Mutating a nanobody against a nuclear transport factor 2 family protein

The target, a nuclear transport factor 2 family protein from Cryobacterium: MPTNFDIARAYWDAEITRDLDAIMAFYRDDATFVAPGWNLQGHDAIRGFYANASDLYPGLEVAIVHETTSGAESAFEWQSVLITSAGIRYPLRGINCMTVIGGKFAAVRSFYDTAELTSA

The starting nanobody, numbered sequentially along its chain: QVQLVETGGGLVQPGGSLRLSCAASGFDFSVSSMGWARQVPGKGLEWVSYINLLDTAFYQDSVKGRFTISRDNAKSTVYLQMNSLKPEDTAVYYCATREIIIRRLGIKISWGQGTQVTVSS

Predicted starting complex, target first:
């Protein structure tokens, strides 16, 4: 079985592609997703988060900085750059808390400062 | 050292079939995403198909329903079954793996040497 880290690494690789089908392959059908301004249940709602992100920031770079894992639960510190269609780069950092069941996310809680995105 | 070795290319008539194989070594194949790209003569490189560590497969629209990607973790091998081949499928086909770099921004992509597929009467 892949570790939670293996799953997260593959998930972020998929997110960098902005391929919504590839991204959603890492979510359970009944998954929950919480992020600043988002409180979502199920595949269709969660897909909407990624579609919106892809529209606003078609480019994405991500690095996994640190992991803490206990059983099915993991916290991943990350760094990213969100890139607009005009090529403007917005650095962002945060933490994702994830529950991984059967190699897929059952729950994701993402924490980051939205002021970094709106102040540009 | 990452090594990716493609086999199974060749000359086939339109409507025919080929099965490409890619033997992988030098990395943890079972947790890696594997894919196929192709270089069409006179054009750039394009992704064809991709399979993630959960065995979920993805295809560019032009090959959906005709091509099937699969993997065998015990043999560290990824396959591309190509059916109903068309002259437009003529290309050098490359096996590839990609992964994000740990603790740094960036992507590492490793390529095989390629295998020629020619679809011609």
């Amino acid at each position: 079985m892949p570790t939670n880290f293996d799953i997260a690494r593959a998930y972020w690789d998929a997110e960098i592609t902005r391929d919504l089908d590839a991204i959603m392959a890492f979510y359970r059908d009944d998954a929950t997703f919480v992020a600043p301004g988002w409180n979502l249940q199920g595949h269709d709602a969660i897909r909407g988060f990624y579609a919106n992100a892809s529209d606003l920031y078609p480019g994405l770079e991500v690095a996994i900085v640190h992991e803490t894992t206990s059983g099915a639960e993991s916290a991943f510190e990350w760094q990213s750059v969100l890139i607009t269609s005009a090529g403007i780069r917005y650095p962002l950092r945060g933490i994702n808390c994830m529950t991984v069941i059967g190699g897929k996310f059952a729950a994701v809680r993402s924490f980051y400062d939205t002021a970094e995105l709106t102040s540009a | 050292q990452v090594q990716l070795v493609e086999t199974g290319g060749g000359l086939v008539q339109p409507g025919g079939s080929l099965r490409l194989s890619c033997a992988a070594s030098g990395f943890d194949f079972s947790v890696s995403s594997m894919g196929w790209a192709r270089q069409v003569p006179g054009k750039g490189l394009e992704w064809v198909s991709y399979i993630n560590l959960l065995d979920t497969a993805f295809y560019q629209d032009s090959v959906k329903g005709r091509f099937t990607i699969s993997r065998d973790n015990a043999k560290s091998t990824v396959y591309l079954q190509m059916n109903s081949l068309k002259p437009e499928d003529t290309a050098v086909y490359y096996c590839a793996t990609r992964e994000i770099i740990i603790r740094r921004l960036g992507i590492k992509i490793s390529w095989g040497q390629g295998t020629q597929v020619t679809v011609s009467s």

Every structure and binding outcome here is a computed prediction, not a measurement.

1. Y50L/R98K/R103L mutates the starting design, the current lead. CDR2's Y50 has no stable target contact. In CDR3, R98 forms a salt bridge with target D13, while R103 hydrogen-bonds to the backbone of target I64 and V65. The predicted call: far worse. No reliable pose emerges. Lysine keeps the charge but has less reach than arginine, which may matter, though the three mutations cannot be separated.

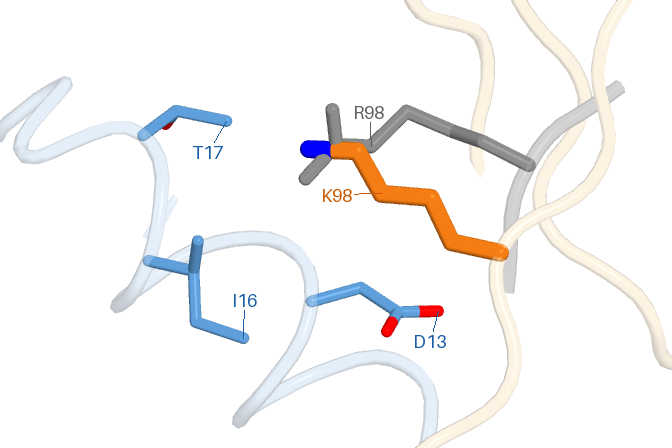
R98K beside target D13, I16 and T17, with the old side chain gray, the new one orange and target residues blue. Dashes in these pictures mark polar contacts in a single prediction; only those that persist from model to model count as bonds in the text.

2. L54S/R98G/R104Y changes CDR2's L54, which rests against target I7, F26, G103 and K104, along with R98 and CDR3's R104, which grazes target V62 and A63. The predicted outcome is a large loss of affinity. The placement becomes uncertain. Giving up both a hydrophobic contact and a salt bridge is a plausible cause.

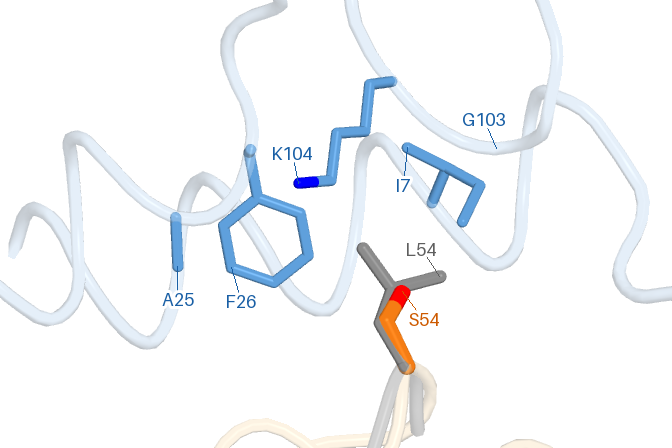
L54S, overlaid on the earlier pose, near target I7, F26, G103 and K104.

3. F58W/R103Y replaces CDR2's F58, which lies on target D21 and A22, and R103, the backbone partner of target I64. Under this pair, predicted affinity drops sharply. The model finds no convincing pose. Either new ring might crowd its site, but neither is tested alone.

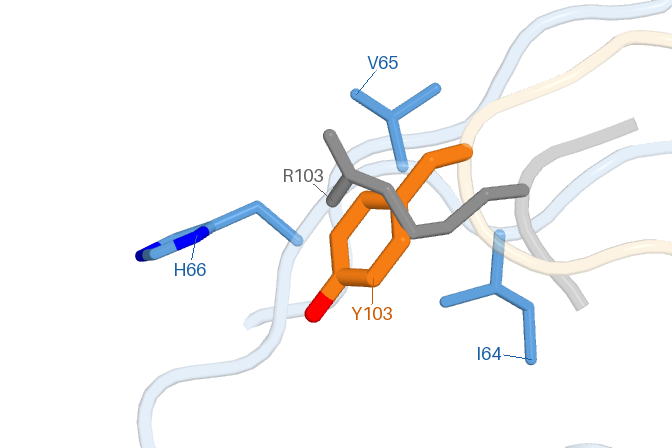
R103Y beside target I64, V65 and H66.

4. N52Y alters a small CDR2 residue that touches target F26. The computed call is far worse. With no dependable pose to inspect, we can only infer that tyrosine is too large for this spot against the target's helices.

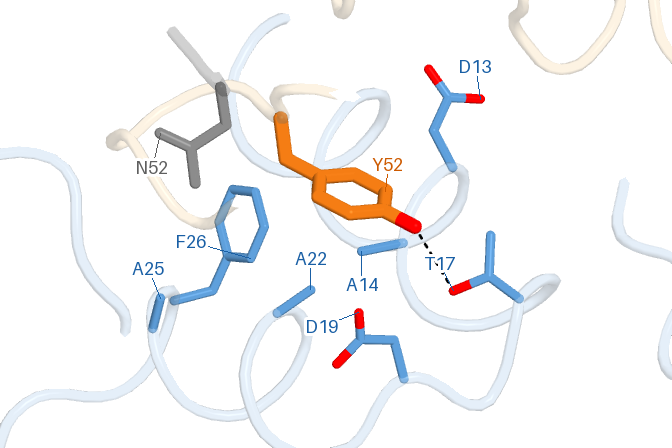
N52Y among target T17, D19, A22, A25 and F26.

5. I100V shortens a CDR3 residue that contacts target R9, W12, D13 and I64 and hydrogen-bonds to R9 through its backbone. The predicted outcome is a large loss of affinity. Valine keeps the hydrogen bond and the W12 and D13 contacts, but no longer packs against R9 or I64. Isoleucine's extra carbon probably helps fill the space between the target's helix and strand.

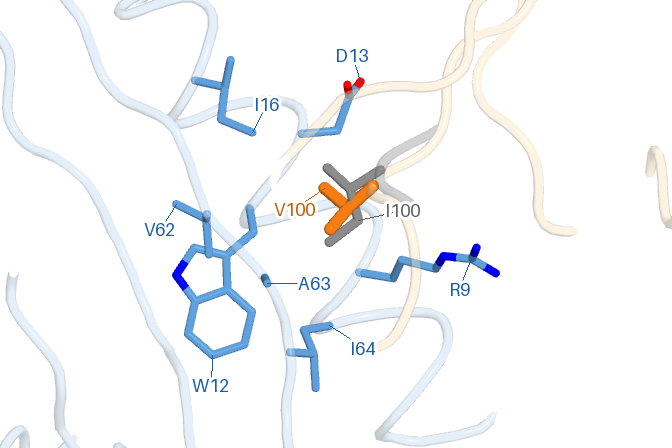
I100V near target R9, W12, D13 and I64.

6. L53D/L105S replaces CDR2's L53, nestled among target D6, I7, A10 and F26, and CDR3's L105, which covers target strand residues E61, V62 and A63. With these mutations, modelled affinity falls steeply. No pose is trustworthy. Both swaps remove hydrophobic surface, and the aspartate could also repel target D6.

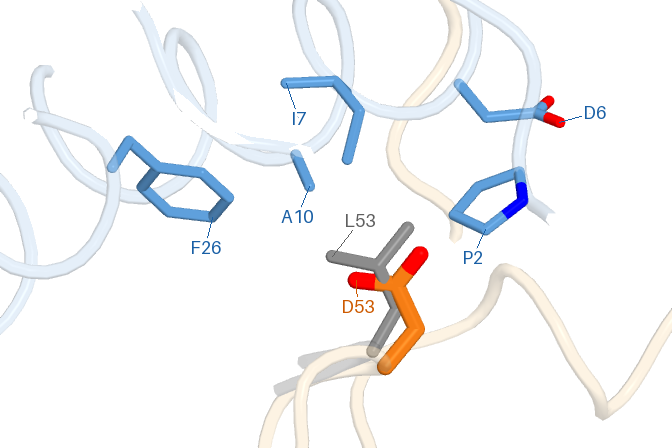
L53D, overlaid on the earlier pose, near target D6, I7, A10 and F26.

7. F58L/I100F changes the ring on target D21 and A22 and the isoleucine beside target W12 and I64. The prediction: far worse. The variant has no well-defined pose. Phenylalanine may overfill the site that valine seems to underfill, although F58L could contribute.

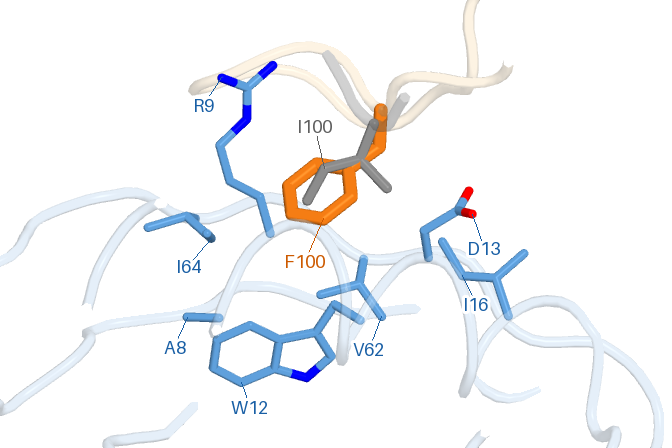
I100F near target R9, W12, D13 and I64.

8. L54H/T56V alters L54, on the target patch around F26, and its CDR2 neighbor T56, which touches target A25. A large loss of affinity is predicted. The pose is again unresolved. Histidine may suit the patch poorly, or threonine's hydroxyl may matter.

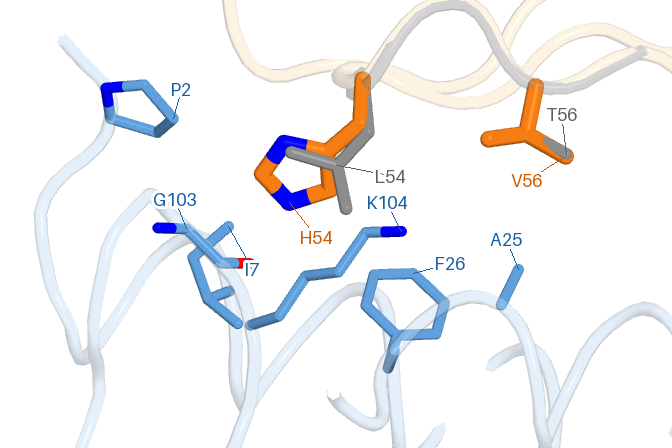
L54H/T56V, overlaid on the earlier pose, near target I7, A25, F26 and K104.

9. F58D puts an acid in place of the ring on target D21 and A22. Under it, expected affinity goes down heavily. The aspartate sits close to target D19, and the nanobody's L53 and L54 both lose target I7. Like-charge repulsion and lost packing are the likely causes.

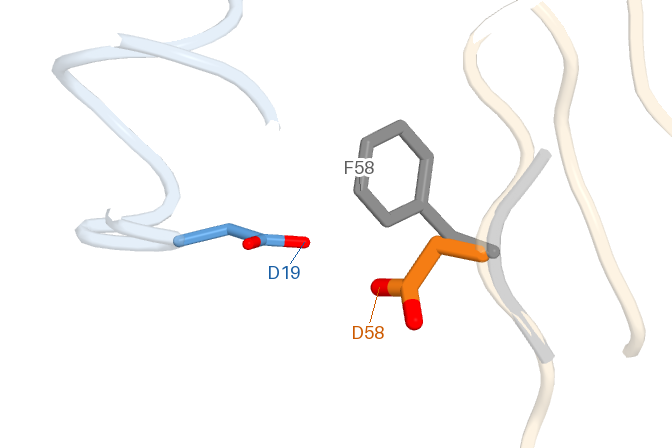
F58D beside target D19, with the old binder overlaid on the new pose.

10. F58Y/I107H adds a hydroxyl to that ring and replaces CDR3's I107, which brushes target D13 and I16. The computed call: worse. Tyrosine retains the D21 and A22 contacts, and histidine settles against I16. However, the nanobody's R98 loses its salt bridge to D13 and L54 leaves target I7, which may outweigh the new packing.

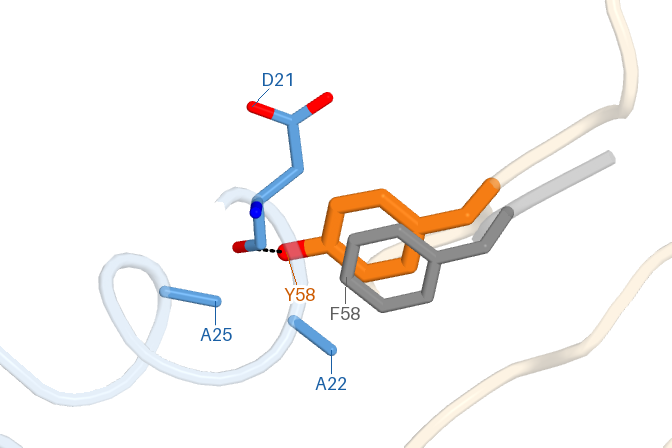
F58Y near target D21, A22 and A25.

11. F58I exchanges the ring on target D21 and A22 for a branched aliphatic side chain. The predicted outcome is a gain of affinity, and this variant becomes the current lead. Isoleucine contacts target T17, D19 and A22, and the nanobody's T56 also reaches A22, while L53 and L54 shed some contacts. An uncharged side chain of this shape plausibly fits beside D19 without the repulsion aspartate meets.

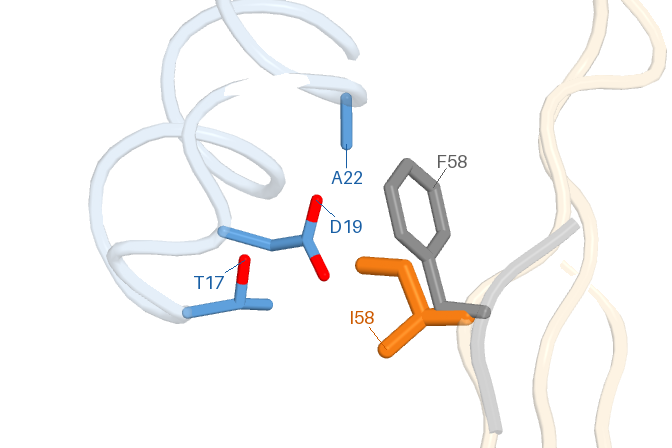
F58I near target T17, D19 and A22, with the old binder overlaid on the new pose.

12. I101L/R103G changes CDR3's I101, which only skims target A63 and I64, and R103, bonded backbone to backbone with target I64. Under this pair, predicted affinity goes up, and both mutations join the current lead. Leucine remains peripheral, and glycine preserves the hydrogen bond, which needs no side chain. Glycine may let the loop settle more easily, but the contacts do not explain the gain or assign it to either mutation.

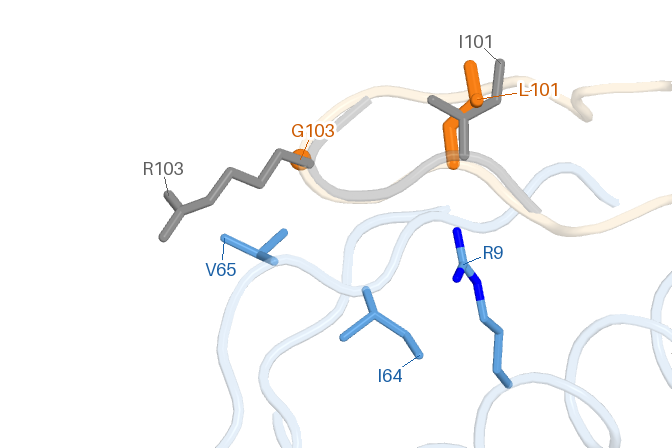
I101L/R103G near target R9, I64 and V65.

13. T56V/I58F alters T56, now on target A22 and A25, and I58, on target T17, D19 and A22. The predicted call is far worse. Valine keeps only A25, and the restored phenylalanine returns to D21 and A22. Both variants carrying T56V fare badly, which casts suspicion on it without isolating it.

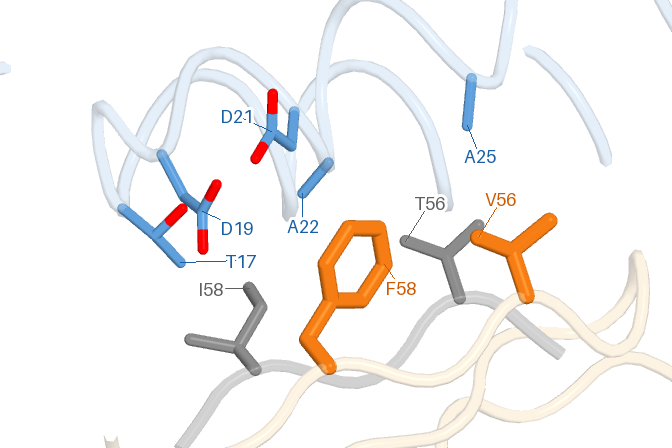
T56V/I58F near target D19, D21, A22 and A25.

14. L53I moves the branch point of a side chain that now touches target P2, D6, I7 and F26. The model predicts a loss of affinity. Isoleucine keeps I7 and picks up A10 but loses P2, D6 and F26. Shape, as well as hydrophobicity, apparently matters here.

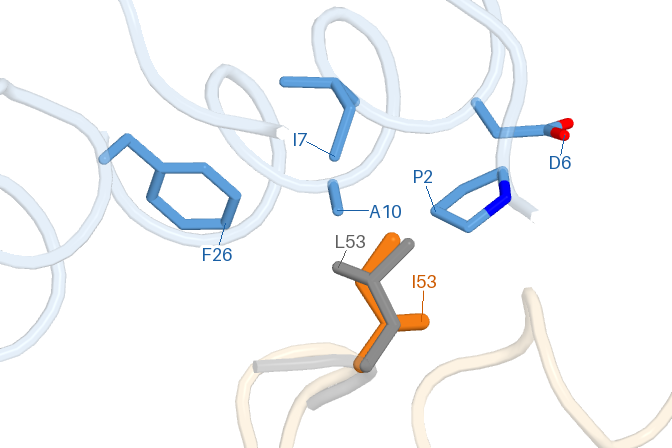
L53I among target P2, D6, I7, A10 and F26.

15. I58F/E99S/I107V changes I58, on target T17, D19 and A22; CDR3's E99, salt-bridged to target R9; and I107, against target I16. With all three, computed affinity rises, giving a new current lead. Serine hydrogen-bonds to both R9 and D13, phenylalanine regains D21, and valine only grazes I16. The nanobody's R98 loses its D13 salt bridge, while N52, L53 and L54 gain contacts with target F26, A10 and K104, respectively. A small neutral side chain may suit the oppositely charged R9 and D13, though no mutation earns the credit alone. Since I58F is present here too, T56V looks the likelier liability in variant 13.

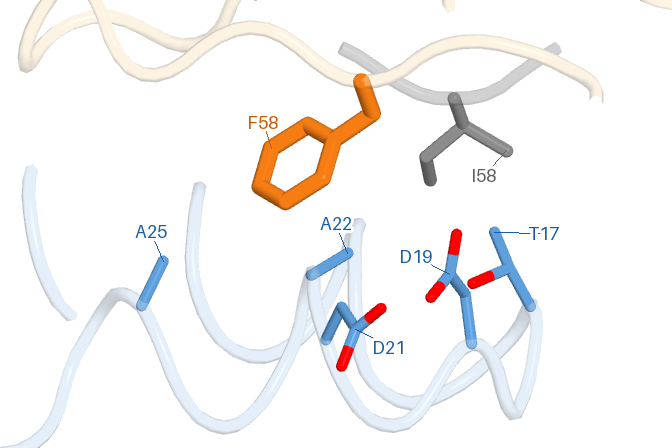
I58F near target T17, D19, D21 and A22.

Variant 15 is the best overall, with a confidently modelled interface and predicted binding far better than the start. It carries E99S/I101L/R103G/I107V, with position 58 back to phenylalanine.

Its sequence: QVQLVETGGGLVQPGGSLRLSCAASGFDFSVSSMGWARQVPGKGLEWVSYINLLDTAFYQDSVKGRFTISRDNAKSTVYLQMNSLKPEDTAVYYCATRSILIGRLGVKISWGQGTQVTVSS

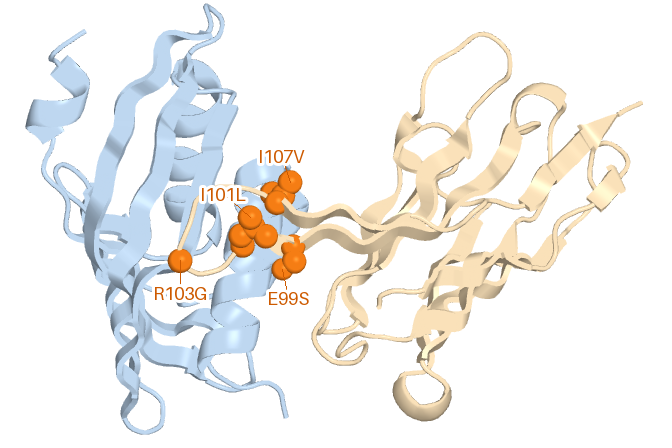
The final complex, with the target pale blue, the binder pale orange and side chains that differ from the start as orange spheres.

The predictions favor closely fitted hydrophobic side chains on this target. In CDR2, that means leucines at 53 and 54 around target F26, the original N52 and T56, and phenylalanine or isoleucine at 58 over target A22, depending on the rest of the design. In CDR3, they favor isoleucine at 100 between target W12 and I64, with I102 on target F5 and R9 and L105 on the target's strands. The polar links in the best design come from R98 and S99 at target D13 and R9 and from the backbone at 100 and 103, where glycine suffices; neither original salt bridge appears essential. The predictions argue against tyrosine at 52, isoleucine at 53, valine at 100 and an acid at 58 near target D19. Less certainly, they disfavor valine at 56, polar replacements for the interface leucines, and large side chains swapped in at 100 or 103.